Scientist: The binder covers a patch of helices and adjoining loops on the Clp R domain of Staphylococcus aureus ClpC, the ATP-binding subunit of the ATP-dependent Clp protease. That surface mixes hydrophobic, polar and charged side chains.

The target sequence is: FGRLTERAQRVLAHAQEEAIRLNHSNIGTEHLLLGLMKEPEGIAAKVLESFNITEDKVIEEVEKLIGHGQDHVGTLHYTPRAKKVIELSMDEARKLHHNFVGTEHILLGLIRENEGVAARVFANLDLNITKARAQVVKALGN

The starting minibinder, 81 residues long, is: SGKGAPLTKKDKKDLKIYKKFLKLVVELLPEFKDDAENLVKQYKAGKITPEEMKDQVFNFKIMAQILLSDDEIDDIYAKLQ

In silico complex, binder last:
Amino acid sequence: FGRLTERAQRVLAHAQEEAIRLNHSNIGTEHLLLGLMKEPEGIAAKVLESFNITEDKVIEEVEKLIGHGQDHVGTLHYTPRAKKVIELSMDEARKLHHNFVGTEHILLGLIRENEGVAARVFANLDLNITKARAQVVKALGN
Amino acid sequence: SGKGAPLTKKDKKDLKIYKKFLKLVVELLPEFKDDAENLVKQYKAGKITPEEMKDQVFNFKIMAQILLSDDEIDDIYAKLQ
């Protein structure tokens, strides 16, 4: 079982903060994506920015698709798709023989999940998923 | 701070909280018992720093959030209060 890097832990904290800021009831794939963009020095953010996917564009698309919520009560939980993204992230790290889970693995998990709000943001911003995956591998290997 | 240093009063207080959390997780996910016990043992032995301990407990939190139901998570946090 991979261990989250310090930056990946901050991404998850950012995701929770964004869900609260937007008054959303749960932490979804869209909040994981926003969290990635809040760490601009991470591999995930750098890859996305190389495809002209900036934090401002991600924020705009997320707010357009799901808006601001109403009151929420209790503990924020991950949506089933967000849990799947985290599971897929761990699988990506294991396949690469990494004993850690970094922002790049969370991005690969988001790309693999393919059905949540983050996938819709990627489609609306014309992300080439095949090239994005290749760029992550390039950043890791050399 | 550093490996081998005695635990501070704050570190011992944090350890009590971590142990309570880990116990509640292991009650619902008994397959993590050996990992949780080893983590506490290594920390008490000074083999991992307070920051490494915090990071590894955070990893247990994430695993629990993935593997347990929302109700089980809510119950854990209610018992920690």

How do they meet?

Colleague: All the structures and binding effects here are computed predictions, not measurements. On the binder's third helix, Gln56, Phe58, Asn59, Ile62 and Met63 cover the target's Phe1, Arg3, Leu4, Gln9 and Leu12, while Gln65 and Ile66 reach its Tyr78, Lys83, Ile86 and Glu87. On the fourth helix, Asp70 and Asp74 meet target His77. Each design is compared with the template, the best sequence so far.

Scientist: Would you expect I66H to loosen the binder's hold?

Colleague: Yes, the predicted hold loosens. Binder Ile66 rests against target Ile86 and Glu87, whereas the histidine design cannot be placed reliably. A polar ring is probably a poor replacement for a branched hydrocarbon beside that target isoleucine.

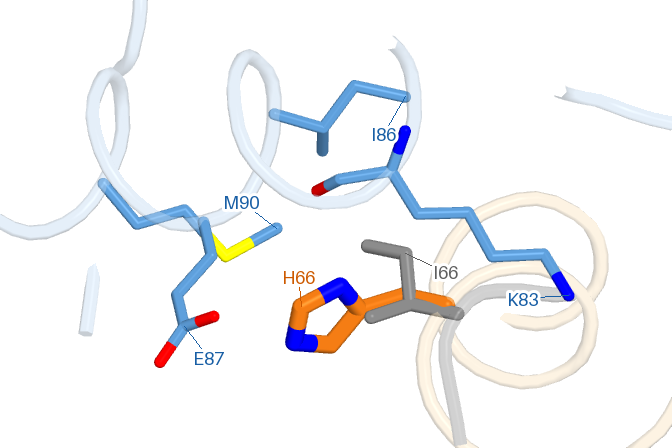
I66H is shown near target Lys83, Ile86, Glu87 and Met90, with the old side chain gray, the new one orange and target residues blue. Only one of the repeated predictions is pictured each time, with dashes for its possible hydrogen bonds; only those that persist from model to model count as bonds in the text.

Scientist: Which direction does affinity move with I66K/D70L?

Colleague: Downward, in the prediction. In the template, Asp70 touches target His77 and forms a salt bridge with target Lys83. Leucine cannot pair with a charge, and lysine at 66 brings one to a largely hydrophobic contact. Either could hurt, but the new binding arrangement is uncertain.

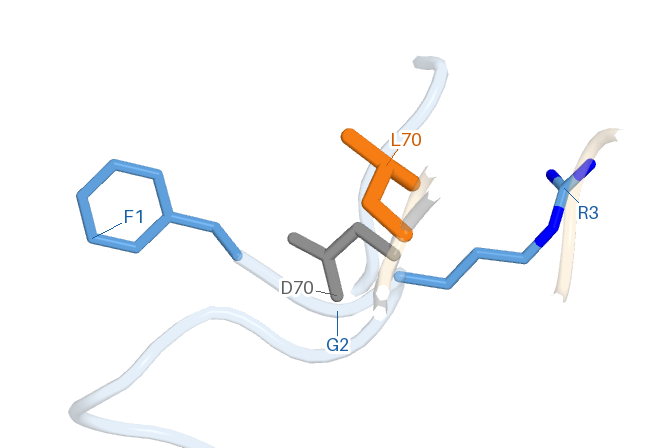
D70L is shown with target Phe1, Gly2 and Arg3, the old binder laid onto the new pose.

Scientist: Before I put D55Q/F58M/N59E on the order sheet, does it hurt binding?

Colleague: No, it is predicted to be essentially neutral, and the template stays. There, Asp55 grazes target Gln9, Phe58 lies against target Leu4 and Gln9, and Asn59 hydrogen-bonds to the backbone of that leucine. The variant has no dependable placement, so I can't say whether those contacts find replacements.

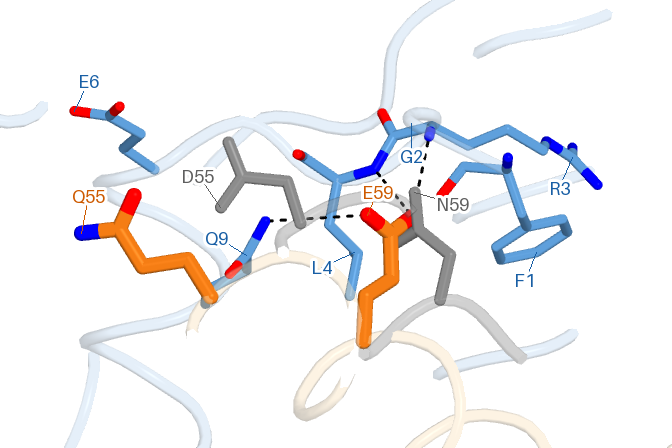
N59E and D55Q are shown with target residues including Arg3, Leu4, Glu6 and Gln9.

Scientist: Does Q56E/L67K weaken or strengthen the grip?

Colleague: It slightly strengthens the modelled grip and becomes the template. Where Gln56 simply leans on target Arg3, glutamate forms a salt bridge. Position 67, also on helix three, has no lasting contact either way. Elsewhere, the backbone of binder Gln65 loses its hydrogen bond to target Lys83, and binder Asp55 now sits near the like-charged target Glu6. The bridge plausibly helps, though neither substitution is isolated.

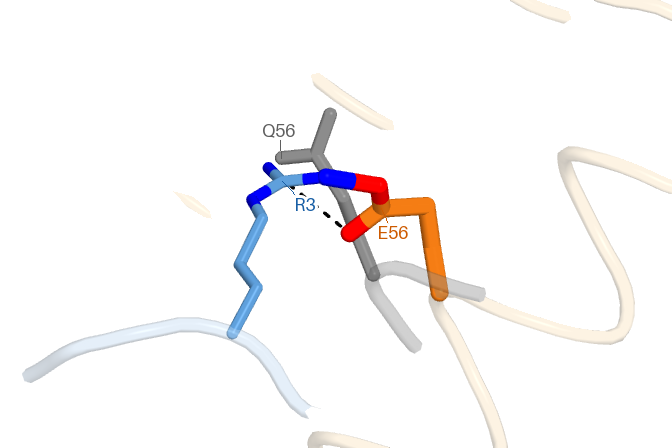
Q56E is shown beside target Arg3.

Scientist: Describe how E56D binds compared with this template.

Colleague: It is predicted to bind more weakly. Aspartate keeps the charge but is one carbon shorter, so it may struggle to reproduce the glutamate's bridge to target Arg3. Without a trustworthy structure, that remains an inference.

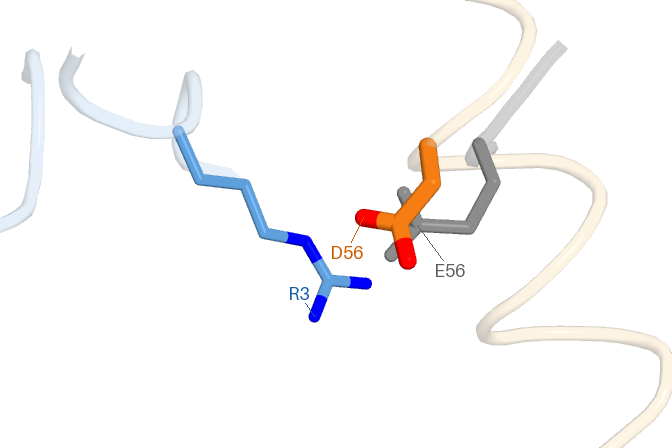
E56D is shown beside target Arg3.

Scientist: What's the effect of N59S/D70S/I73H?

Colleague: Negative, as computed. In this template, Asn59 only brushes target Arg3, Leu4 and Gln9. On helix four, Asp70 and Ile73 press against target His77, with the aspartate also bridging to target Lys83. Losing that charge could matter, but the variant's placement is unclear and the substitutions cannot be separated.

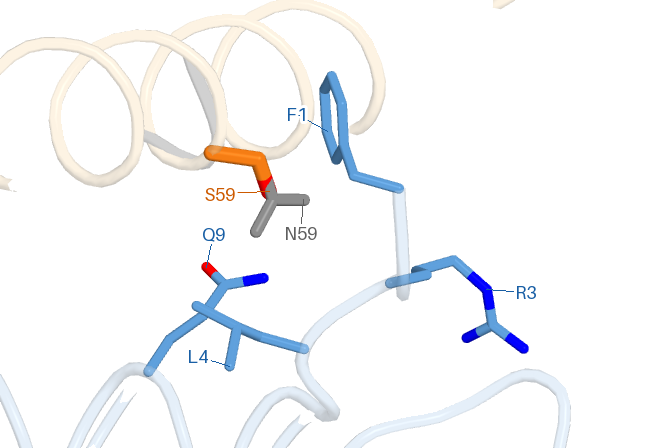
N59S is shown with target Phe1, Arg3, Leu4 and Gln9.

Scientist: Would you expect I66L/K67M to loosen the hold?

Colleague: Yes, I'd expect it to loosen, and no reliable complex emerges. Binder Lys67 has no steady partner, so suspicion falls on position 66, against target Ile86 and Glu87. Leucine is hydrophobic too but branches farther from the backbone, suggesting that shape matters, though the methionine may contribute.

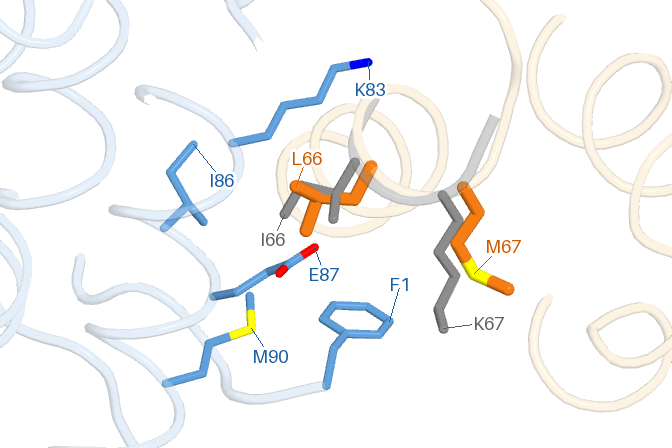
I66L and K67M are shown with target Phe1, Lys83, Ile86, Glu87 and Met90.

Scientist: Which way does affinity move with E56Q/I62V?

Colleague: Predicted affinity stays about where it is, and the template is kept. Glutamine gives up the salt bridge and just skims target Arg3, while valine preserves the isoleucine's contact with target Leu4 and Leu12. Binder Asp55 also no longer crowds target Glu6, which might offset the lost bridge.

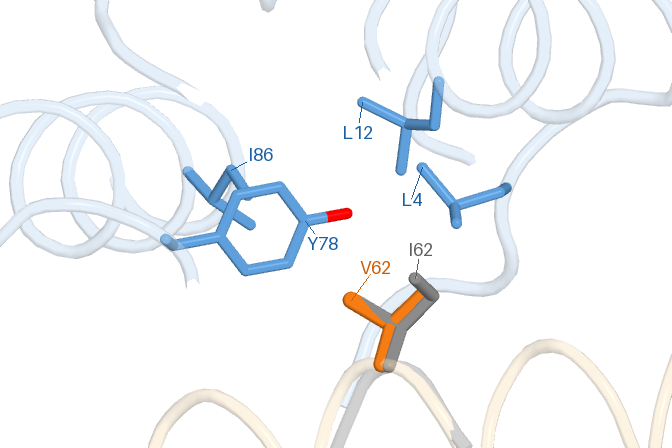
I62V is shown with target Leu4, Leu12, Tyr78 and Ile86.

Scientist: Before I order D70H/I73N, does it hurt binding?

Colleague: Yes, predicted binding suffers. It removes both the acid that pairs with target Lys83 and a hydrophobic side chain lying against target His77. Helix four may lose its footing, although where the new residues settle is unresolved.

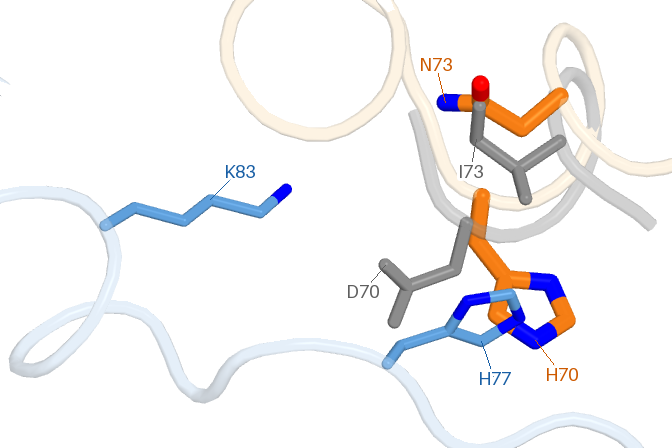
D70H and I73N are shown with target His77 and Lys83.

Scientist: Does F21Y weaken or strengthen the grip?

Colleague: It weakens the computed grip. Phe21, on the binder's first helix, makes no sustained contact with the target, and the tyrosine design has no well-defined binding position. The contacts don't explain this result.

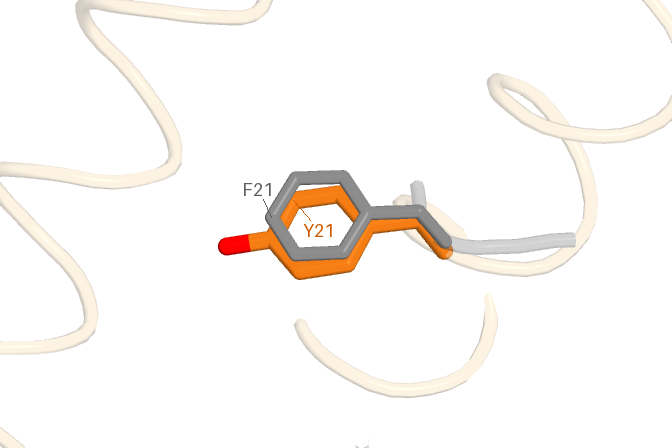
F21Y is shown with no target residue close enough to be drawn.

Scientist: How does M63L bind compared with the template?

Colleague: About equally well in the prediction, so it isn't carried forward. Methionine touches target Phe1 and Met90, whereas the shorter leucine reaches only Phe1. Binder Ile62 also loses target Leu4, but binder Glu56 settles against target Arg3 and binder Gln65 regains its backbone bond to target Lys83. These changes may cancel.

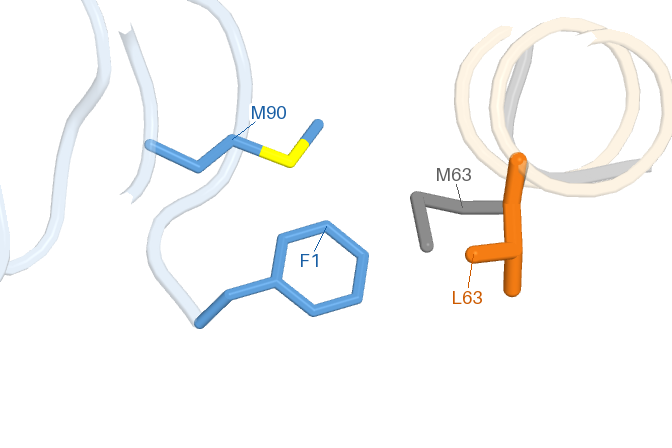
M63L is shown with target Phe1 and Met90.

Scientist: What's the effect of D55S?

Colleague: Positive, by a large predicted margin, making this the template. Aspartate lies against target Gln9 with its negative charge close to target Glu6. Serine removes that charge and hydrogen-bonds to Gln9 through both backbone and side chain. Binder Asn59 now bonds to that glutamine too, and binder Glu56 nestles against target Arg3. Relieved repulsion and better hydrogen bonding probably work together.

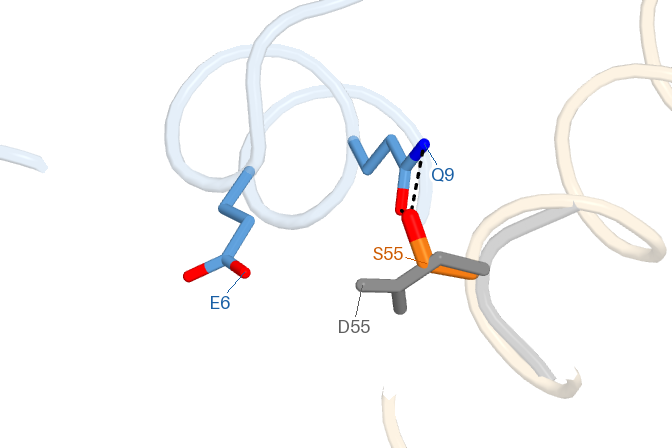
D55S is shown with target Glu6 and Gln9.

Scientist: Would you expect I62V/I66V to loosen the hold?

Colleague: No, the modelled hold is essentially unchanged, and the template stands. Binder Val62 keeps target Leu4 and Leu12 but loses Tyr78, while binder Val66 keeps target Ile86 and Glu87. New contacts appear elsewhere, including binder Phe60 against target Phe1. Valine branches close to the backbone as isoleucine does, which may explain the tolerance.

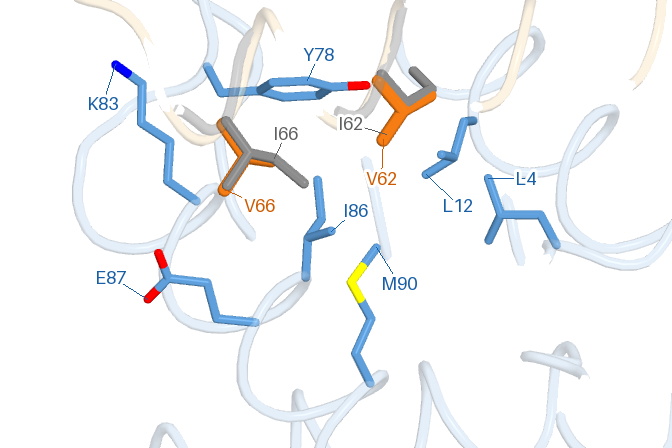
I62V and I66V are shown with target residues including Leu4, Leu12, Tyr78, Ile86 and Glu87.

Scientist: Which direction does affinity take with L68D/I73Q?

Colleague: Sharply downward, by prediction. In the binder's connecting loop, Leu68 hardly reaches target Lys83, while Asp68 makes a backbone hydrogen bond to it, and binder Lys67 gains a salt bridge to target Glu87. But Gln73 loses the isoleucine's contact with target His77, and binder Asp70 stops resting on that ring. The bond from binder Asn59 to target Gln9 also goes, as does binder Ile62's contact with target Tyr78. The new polar contacts apparently cannot repay those losses.

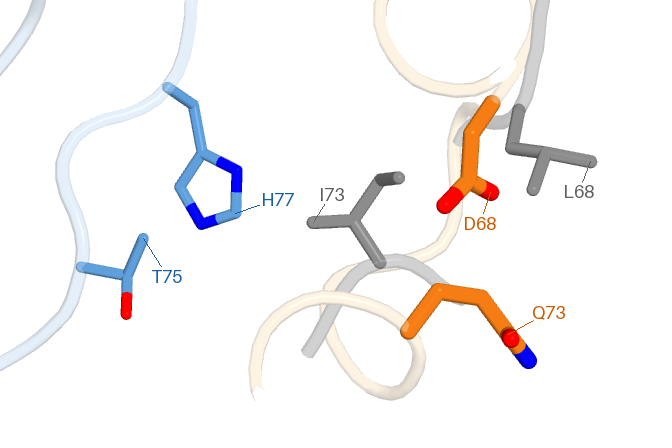
L68D and I73Q are shown with target Thr75 and His77.

Scientist: Before F21Y/I62V/I73L goes on the order sheet, does it hurt binding?

Colleague: No, it helps predicted binding, and all three substitutions enter the template. Tyr21 has no steady contact, Val62 holds target Leu4 and Leu12 while losing Tyr78, and Leu73 takes over against target His77. Since F21Y alone fares worse on an earlier template and I62V appears in neutral designs, a better fit for leucine is plausible. Nothing isolates it, though, and the contacts show no obvious gain.

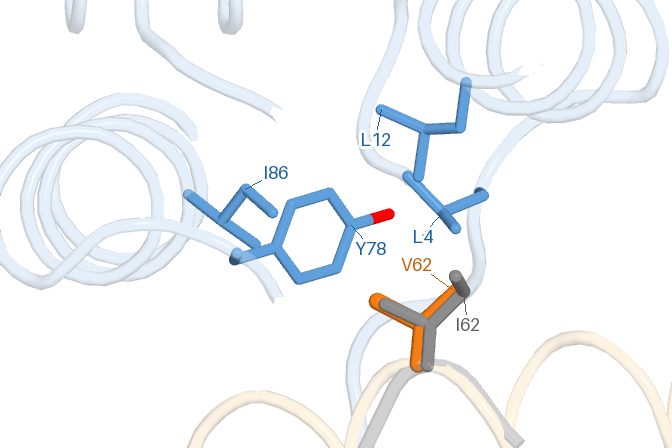
I62V is shown among target Leu4, Leu12, Tyr78 and Ile86.

Scientist: Does N59M/Y77L weaken or strengthen the grip?

Colleague: It greatly weakens the predicted grip. Binder Asn59 hydrogen-bonds to target Gln9 and the Leu4 backbone, a role methionine cannot fill. Binder Tyr77, on helix four, lies against target Thr75, and leucine lacks its broad ring. Either loss may count, but there is no credible arrangement of the variant to inspect.

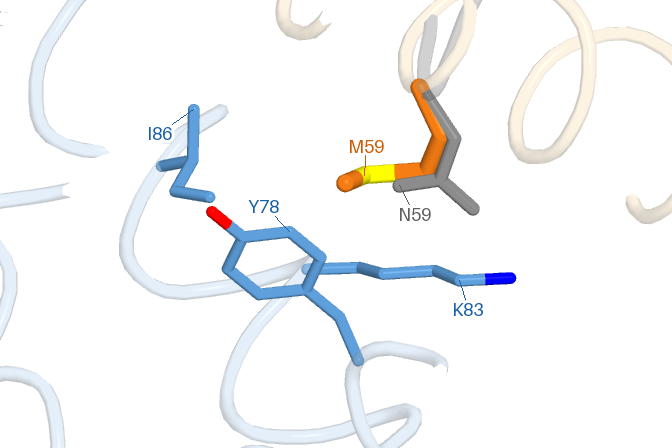
N59M is shown with target Tyr78, Lys83 and Ile86, the old binder laid onto the new pose.

Scientist: Describe how E51R/I66V binds compared with the template.

Colleague: It is predicted to bind more tightly and becomes the template. Glu51, on binder helix three, has no regular partner, whereas arginine forms a salt bridge with target Glu6. Ile66 here touches target Lys83, Ile86 and Met90, and valine touches Ile86 and Glu87. With I66V also present in a neutral design, the charge pair is the likelier cause, though it isn't tested alone.

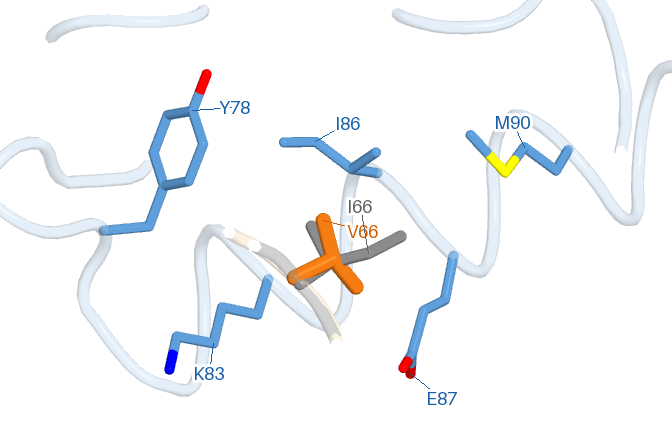
I66V is shown with target Tyr78, Lys83, Ile86, Glu87 and Met90.

Scientist: What's the effect of Q65D?

Colleague: Neutral, as modelled, so glutamine stays. Both side chains rest against target Tyr78, suggesting that this contact doesn't need the amide. Binder Arg51 comes near the like-charged target Arg10, and binder Val62 loses target Leu4, with no evident net cost.

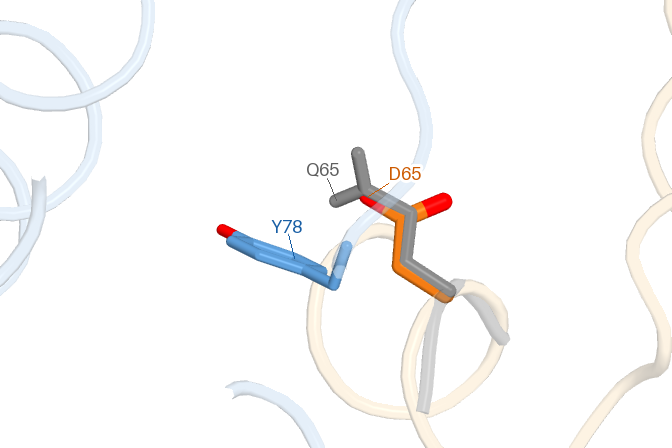
Q65D is shown beside target Tyr78.

Scientist: Which design is best overall?

Colleague: The one carrying F21Y/E51R/D55S/Q56E/I62V/I66V/L67K/I73L. It has a confidently modelled interface and is predicted to bind far better than the start.

Its sequence is: SGKGAPLTKKDKKDLKIYKKYLKLVVELLPEFKDDAENLVKQYKAGKITPREMKSEVFNFKVMAQVKLSDDELDDIYAKLQ

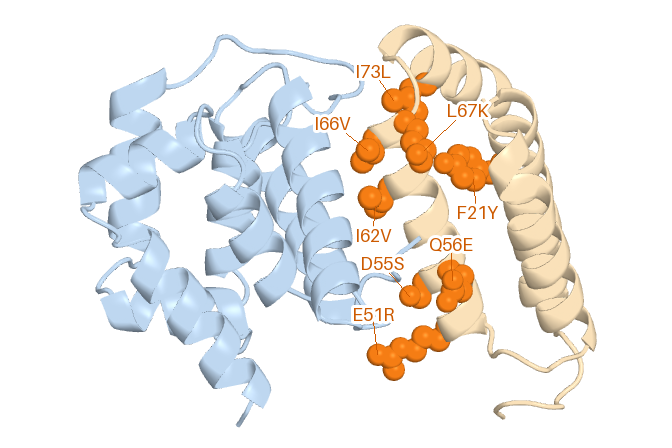
The whole final complex is shown with the target pale blue, the binder pale orange and side chains that differ from the start as orange spheres.

Scientist: What does this target want from a binder?

Colleague: Along binder helix three, the predictions most clearly favor a small, uncharged hydrogen-bonding residue at 55. Serine there joins Asn59 in engaging target Gln9, and the asparagine also holds the target's Leu4 backbone. Complementary charges flank them: arginine at 51 for target Glu6 and, less decisively, glutamate at 56 for target Arg3.

Hydrophobic residues at 58, 62 and 63 cover target Leu4, Leu12 and Met90, while 66 suits isoleucine or valine against target Ile86. On helix four, the favored design has aspartate at 70 for target Lys83, leucine at 73 and aspartate at 74 for target His77, and tyrosine at 77 for target Thr75.

The predictions argue against aspartate at 55 or 56 and histidine at 66. More tentatively, because the substitutions come in groups, they disfavor lysine or leucine at 66, serine or methionine at 59, removing the acid at 70, and polar side chains at 73.